The starting design was an 85-residue minibinder that rested its first and third helices against a Lar family restriction alleviation protein from Microvirga aerilata. All structures and binding changes described here were predicted by computation, not observed.

Target sequence (possibly one domain of the protein): MPDPKPCPVCGGTQFSVGFEETERGVAAFLICDACDEIDETHGPLGQPCGTDADAESEAVLAWNRFIEKHTG

Starting binder sequence: MKGLSEREKLMATLRFIMKKIKETKGLSSEEAVDYIINSLSEEDKELMDFHVENHDKLSALMSNEFSLEVSEMAAEKWKKIRAAQ

Predicted structure:
């Protein structure tokens, strides 16, 4: 599993993982621990998966793809 | 935002925009954007300028579809208002 890119807002490298149940499985998202003081902030949802571990991996991929696409 | 690092400015801007979006609970996207634009104090305008300049970075933490849409639309509208001044 690749490492999450640093948060483009605060530069932080400490993340937590959140999970959301969907009709297609569990979707996860990264939470920047430093930015978590601001309500309702977290990274994009990853693809729904059958396990939390797979969902977490998808959340890291979704985070990295978003940052690479939008910030270069 | 004198004396702040870029990251401190980004955090202040994120805090500002997310607070404004929270105040728009129950509104349509168009109503929310109008609320945000029409409720800016003079101090808020500097934060909106920074939001326009840095929306790409700030959007990484705007997870829900409504927040992202409103944030983007507000940035676009503010950019147009500034260009006309």
């Amino acid at each position: 599993m690749p490492d999450p890119k640093p948060c483009p807002v605060c530069g932080g490298t400490q993340f937590s993982v959140g999970f959301e149940e969907t009709e297609r499985g569990v979707a996860a998202f990264l939470i920047c621990d430093a930015c978590d003081e601001i309500d309702e902030t977290h990274g994009p949802l990853g693809q729904p998966c059958g396990t939390d571990a797979d969902a977490e991996s998808e959340a890291v991929l979704a985070w990295n793809r978003f940052i690479e696409k939008h910030t270069g | 935002m004198k004396g702040l690092s870029e990251r401190e400015k980004l955090m202040a801007t994120l805090r500002f925009i997310m607070k404004k979006i929270k105040e728009t609970k129950g509104l349509s996207s168009e109503e929310a954007v109008d609320y945000i634009i029409n409720s800016l104090s003079e101090e808020d305008k500097e934060l909106m300028d920074f939001h326009v300049e840095n929306h790409d970075k700030l959007s990484a933490l705007m997870s829900n579809e409504f927040s992202l849409e409103v944030s983007e639309m507000a940035a676009e509208k503010w950019k147009k208002i500034r260009a006309a001044q």

On the binder's first helix, Leu10, Met11, Leu14 and Met18 covered a patch including target Val9, Ile38 and Thr41, while Arg15 and Lys22 formed salt bridges to target Glu37 and Asp39. On its third helix, Ala60 lay against target Pro8 and Phe66. Binder Leu61 nestled among target Val9, Cys35, His42 and Trp63, with a backbone hydrogen bond to His42.

Each design mutated the incumbent, meaning the best binder up to that point.

## Design 1: position 15

With p.Arg15Phe, the binder was predicted to bind much worse, and no reliable pose emerged. Arg15 had paired with target Glu37 and leaned on Ile38. Phenylalanine cannot form that salt bridge, and its rigid ring may have fitted poorly beside the acid.

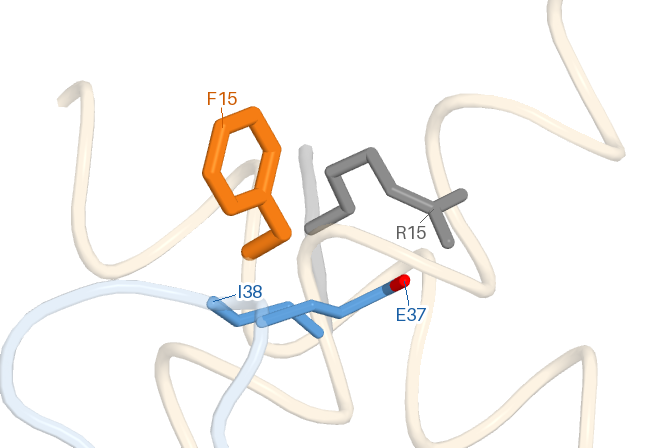
p.Arg15Phe overlaid on the earlier pose near target Glu37 and Ile38, with the old side chain gray, the new one orange and target residues blue. Here and below, any dashes link polar atoms that lie close in one sampled model; the text follows the consensus of the predictions, so the two can differ.

## Design 2: positions 15 and 61

Combining p.Arg15Gly and p.Leu61Glu made the modelled interaction much weaker. The binder's placement became uncertain. Glycine removed the side chain that reached target Glu37, while glutamate brought a charge to the largely nonpolar site around target Val9 and Trp63. Either could have been responsible.

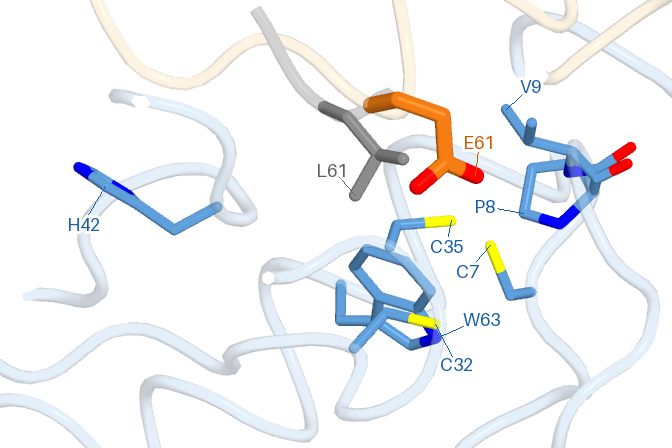
p.Leu61Glu overlaid on the earlier pose near target Val9, Cys35, His42 and Trp63.

## Design 3: positions 58 and 63

Predicted binding was weaker with p.Leu58Val and p.Ser63Gln. Binder position 58 only grazed target Val9 either way. In the adjoining loop, Gln63 added a hydrogen bond to the target's His42 backbone and touched Gly43. However, the first helix lost some packing against target Glu37, Ile38 and Glu40, which may have outweighed the gains.

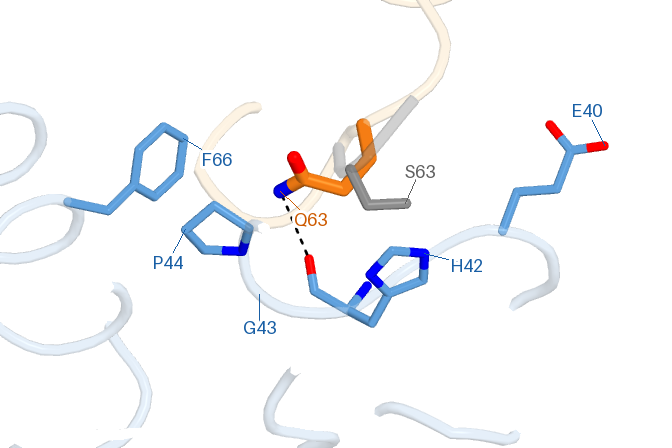
p.Ser63Gln beside target Glu40, His42 and Gly43.

## Design 4: position 7

The mutation p.Arg7Phe left predicted binding far weaker. Arg7, on the first helix, had lain against target Cys10 and Gly11, and the variant could not be placed with confidence. A flexible, polar side chain may suit this loop better than an aromatic ring.

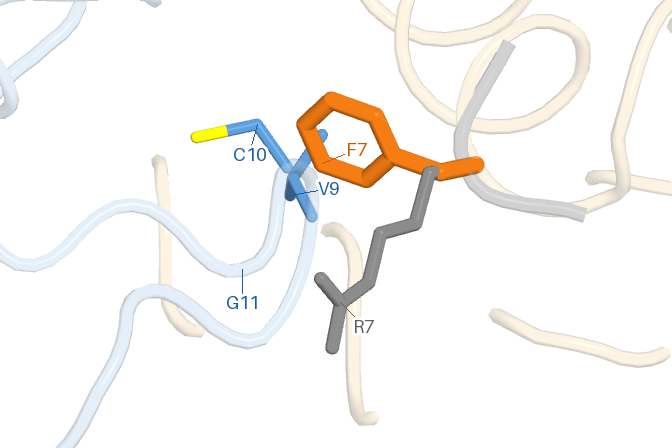
p.Arg7Phe overlaid on the earlier pose near target Val9, Cys10 and Gly11.

## Design 5: positions 59 and 60

A design carrying p.Ser59Asp and p.Ala60Glu was predicted to bind much worse. Both original residues had touched target Phe66, and Ala60 also met Pro8. No dependable complex emerged, plausibly because carboxylates are costly to strip of water against such nonpolar rings.

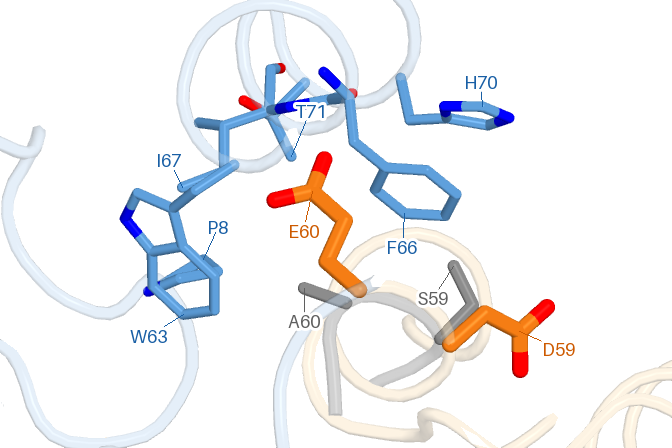
p.Ala60Glu and p.Ser59Asp overlaid on the earlier pose near target Pro8, Trp63 and Phe66.

## Design 6: positions 14, 58 and 61

The modelled interaction weakened sharply with p.Leu14Ala, p.Leu58Ile and p.Leu61Tyr. Alanine shortened a side chain that had covered target Ile38 and Thr41, tyrosine added bulk to the site by target Trp63, and position 58 had been peripheral. Without a trustworthy pose, their effects could not be separated.

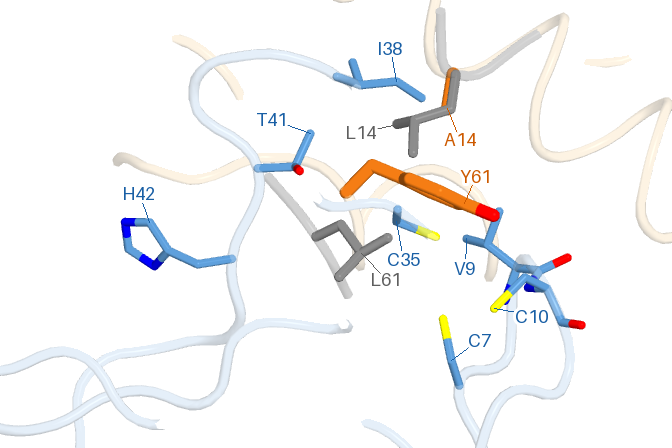
p.Leu61Tyr and p.Leu14Ala overlaid on the earlier pose near target Val9, Cys35, Ile38 and Thr41.

## Design 7: positions 14, 57 and 60

Together, p.Leu14Met, p.Lys57Arg and p.Ala60Ser gave much weaker predicted binding. The pose was again uncertain. Serine's hydroxyl may have been unwelcome by target Pro8 and Phe66, but the old contacts do not explain so large a loss from such conservative changes.

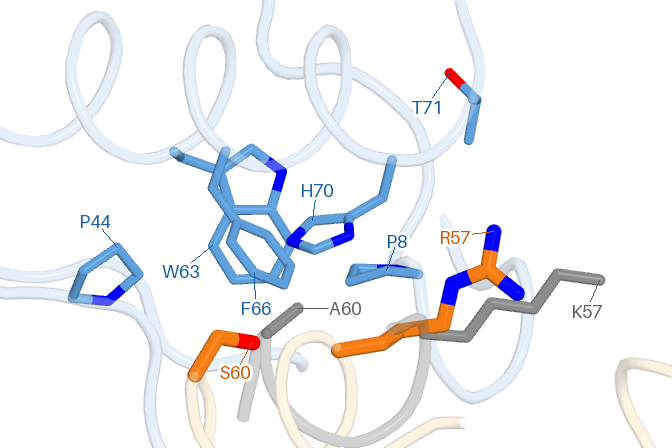
p.Ala60Ser and p.Lys57Arg near target Pro8, Trp63 and Phe66.

## Design 8: positions 7, 11 and 60

Predicted binding stayed about the same with p.Arg7Glu, p.Met11Arg and p.Ala60Ile. Glu7 still touched target Cys10 but no longer Gly11. Arg11 traded methionine's broad packing for a salt bridge to target Glu37 and a hydrogen bond to the Ala34 backbone. Ile60 reached beyond target Pro8 and Phe66 to Pro44, Trp63 and Ile67. Gains and losses may have cancelled, and the starting design remained the incumbent.

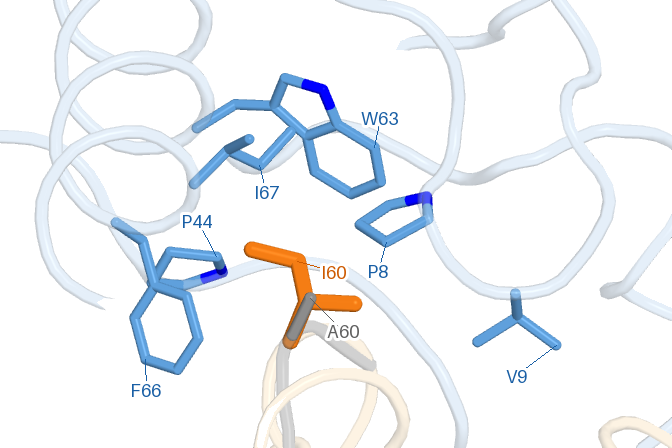
p.Ala60Ile among target Pro8, Pro44, Trp63, Phe66 and Ile67.

## Design 9: position 60

On its own, p.Ala60Val strengthened the modelled interaction. Valine kept alanine's contacts with target Pro8 and Phe66 and extended to Trp63 and Ile67. Its extra methyl groups apparently filled nonpolar space that alanine had left open. This design became the incumbent.

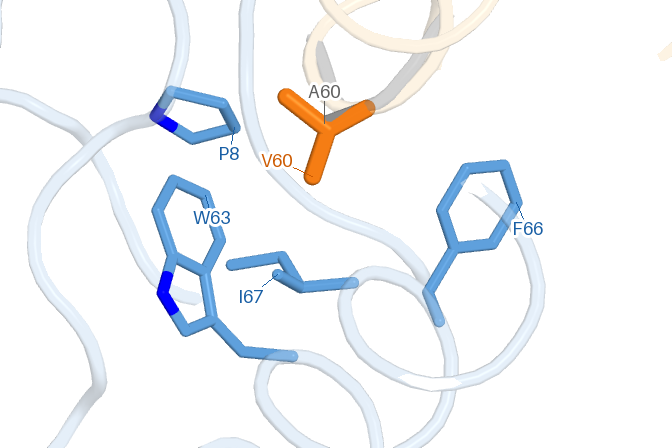
p.Ala60Val among target Pro8, Trp63, Phe66 and Ile67.

## Design 10: position 61

With p.Leu61Tyr alone, the binder was predicted to bind worse than the incumbent. Tyrosine kept leucine's packing partners and added target Cys7, but the backbone hydrogen bond to target His42 disappeared. Binder Val60 also lost touch with target Ile67. The larger ring probably nudged this stretch out of position.

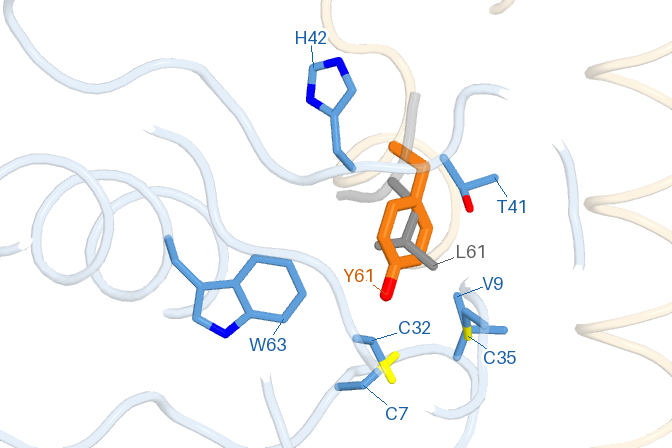
p.Leu61Tyr among target Cys7, Val9, Cys35, His42 and Trp63.

## Design 11: positions 10, 59 and 61

The set p.Leu10Ile, p.Ser59Asn and p.Leu61Phe weakened predicted binding. Ile10 and Asn59 retained their respective partners, target Val9 and Phe66. Phe61 reached target Cys7 and Cys32 but, like tyrosine, lost the backbone bond to His42, and the first helix shed some packing. That resemblance suggested a problem with ring size, although the mutation was not isolated.

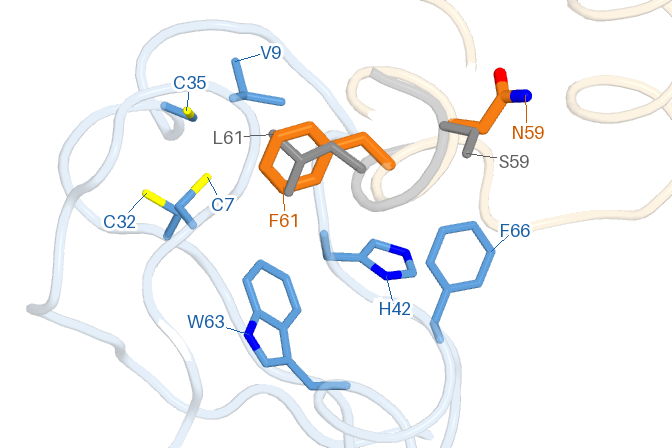
p.Leu61Phe and p.Ser59Asn near target Cys7, Cys32, His42 and Phe66.

## Design 12: positions 15, 59 and 63

The design with p.Arg15Lys, p.Ser59Ala and p.Ser63Gly was predicted to bind much better. Lys15 stayed against target Ile38 but lacked the Glu37 salt bridge. Ala59 offered target Phe66 a methyl group without serine's hydroxyl. Gly63 exchanged serine's hydrogen bond to the target's Glu40 backbone for a backbone-to-backbone bond with His42.

Glycine's conformational freedom may have let the loop settle closer, and alanine generally favors helices, but no single mutation could be credited. All three passed into the new incumbent alongside Val60.

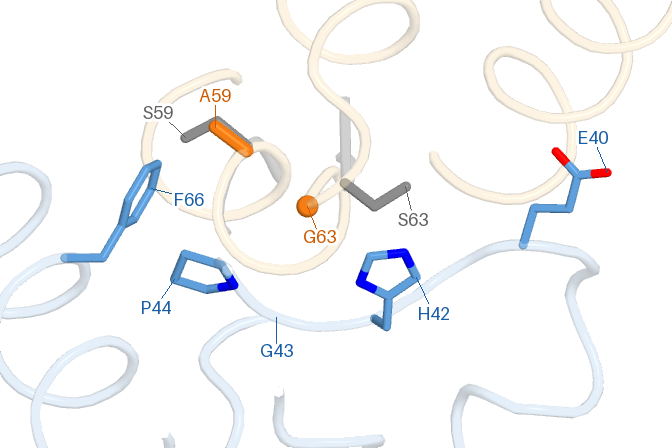
p.Ser63Gly and p.Ser59Ala near target Glu40, His42 and Phe66.

## Design 13: positions 56, 61 and 63

Introducing p.Asp56Leu, p.Leu61Glu and p.Gly63Pro made predicted binding far weaker. No convincing pose remained. Asp56 had touched target His70, and both other positions had bonded to the target's His42 backbone. Glutamate again put charge in a nonpolar site, while proline restricts the backbone and has no amide hydrogen to donate, so either was a plausible cause.

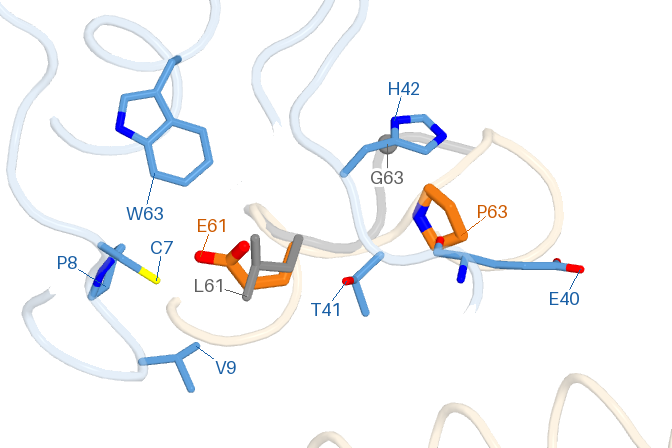
p.Leu61Glu and p.Gly63Pro overlaid on the earlier pose near target Val9, His42 and Trp63.

## Design 14: positions 22 and 59

The modelled interaction got weaker with p.Lys22Arg and p.Ala59Ile. Arg22 hydrogen-bonded to the backbone of target Asp39 and touched Glu40, but lysine's salt bridge was gone. Ile59 added target His70 to its Phe66 contact. The lost charge pair or the extra bulk at position 59 may have cost more than these contacts returned.

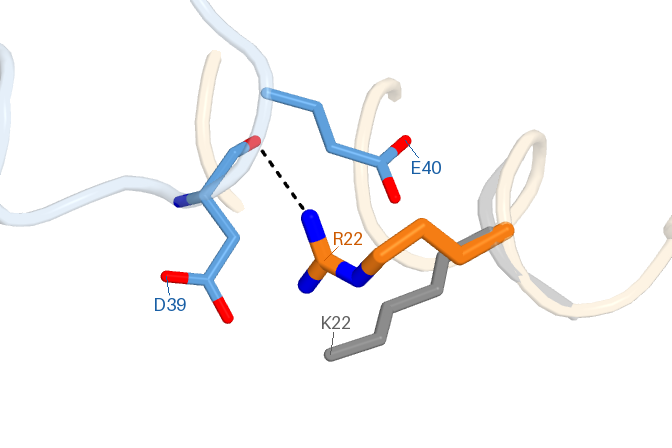
p.Lys22Arg beside target Asp39 and Glu40.

## Design 15: positions 10, 61 and 64

With p.Leu10Ala, p.Leu61Trp and p.Asn64Asp, the binder was predicted to bind far worse. Ala10 scarcely reached target Val9, and Asp64 lost asparagine's faint contact with target His42. Trp61 spread as far as target Ile31 and Gly43 but gave up the His42 backbone bond. Binder Lys22 switched from target Asp39 to Glu40, and binder Asp56 left target His70. These shifts suggested that the bulky ring had displaced the binder, though the other mutations may have contributed.

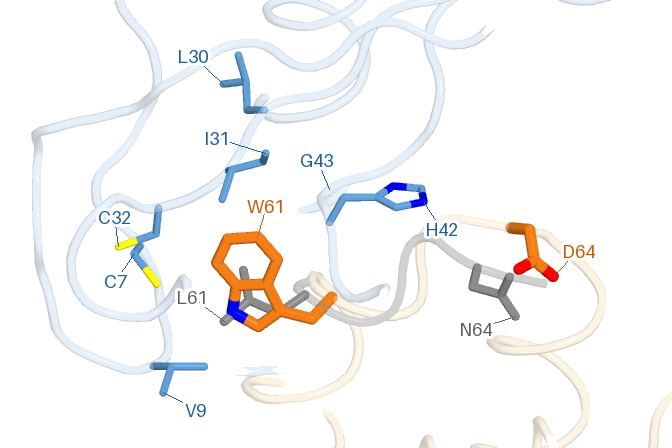
p.Leu61Trp and p.Asn64Asp near target Cys7, Ile31, His42 and Gly43.

## Design 16: positions 10 and 15

Predicted binding was stronger with p.Leu10Met and p.Lys15Arg. Met10 packed against target Val9 as leucine had, and the returning Arg15 restored the salt bridge to target Glu37. Binder Met11 lost contact with target Val9 and Ile38. The recovered charge pair was a plausible source of the gain, but flexible methionine may also have fitted better. Both mutations were carried forward.

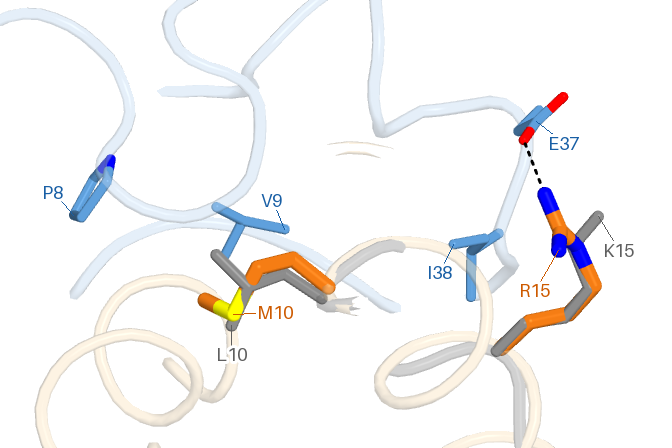
p.Lys15Arg and p.Leu10Met near target Val9, Glu37 and Ile38.

## Design 17: positions 25, 58 and 62

The combination of p.Lys25Glu, p.Leu58Thr and p.Met62Ala greatly weakened the modelled interaction. Binder position 25 made no lasting target contact before or after, and Thr58 moved against target Val9. Ala62 only brushed target Glu40 and His42, without the backbone bond Met62 had made to His42. Shrinking these side chains may have loosened the binder's helix end and loop, and added negative charge could also be unfavorable near the target's acidic loop.

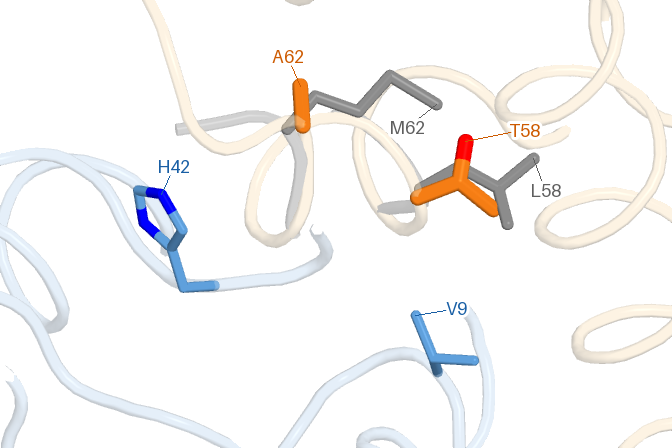
p.Met62Ala and p.Leu58Thr near target Val9 and His42.

## What the predictions favor

Design 16 was the best overall, with a confidently modelled interface and much stronger predicted binding than the start. Its net mutations were p.Leu10Met, p.Ser59Ala, p.Ala60Val and p.Ser63Gly.

Final binder sequence: MKGLSEREKMMATLRFIMKKIKETKGLSSEEAVDYIINSLSEEDKELMDFHVENHDKLAVLMGNEFSLEVSEMAAEKWKKIRAAQ

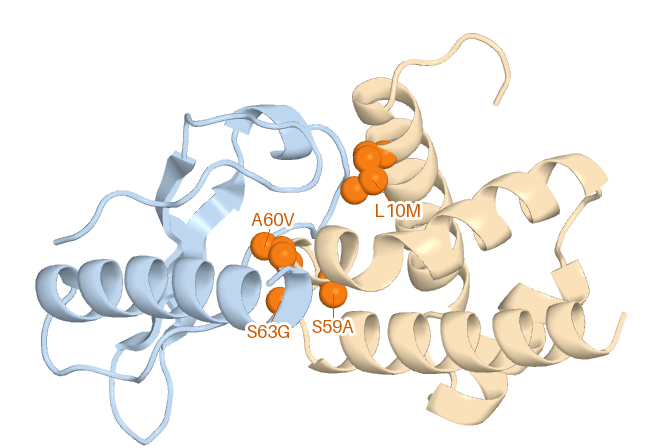
The whole final complex, with the target pale blue, the binder pale orange and side chains that differ from the start as orange spheres.

The predictions favored well-sized nonpolar side chains on the third helix. Valine at binder position 60, facing target Pro8, Trp63, Phe66 and Ile67, was the only gain traced to a single mutation. Leucine was preferred at 61, where every aromatic with a usable pose touched more of the target yet lost the His42 backbone bond. Alanine at 59 and glycine at 63 had support only as part of a combination. In the best design, binder residues 61 to 63 all bonded through their backbones to target His42.

On the first helix, the favored arrangement had binder Met10, Met11, Leu14 and Met18 covering target Val9, Cys35, Ile38 and Thr41. Binder Arg15 and Lys22 paired with target Glu37 and Asp39, and binder Arg7 bonded to the target's Cys10 backbone.

The predictions argued against phenylalanine at binder positions 7 and 15 and aromatic rings at 61. With less certainty, since these changes came in combinations, they also disfavored acids at 59 to 61, proline at 63, and alanine at 10, 14 or 62.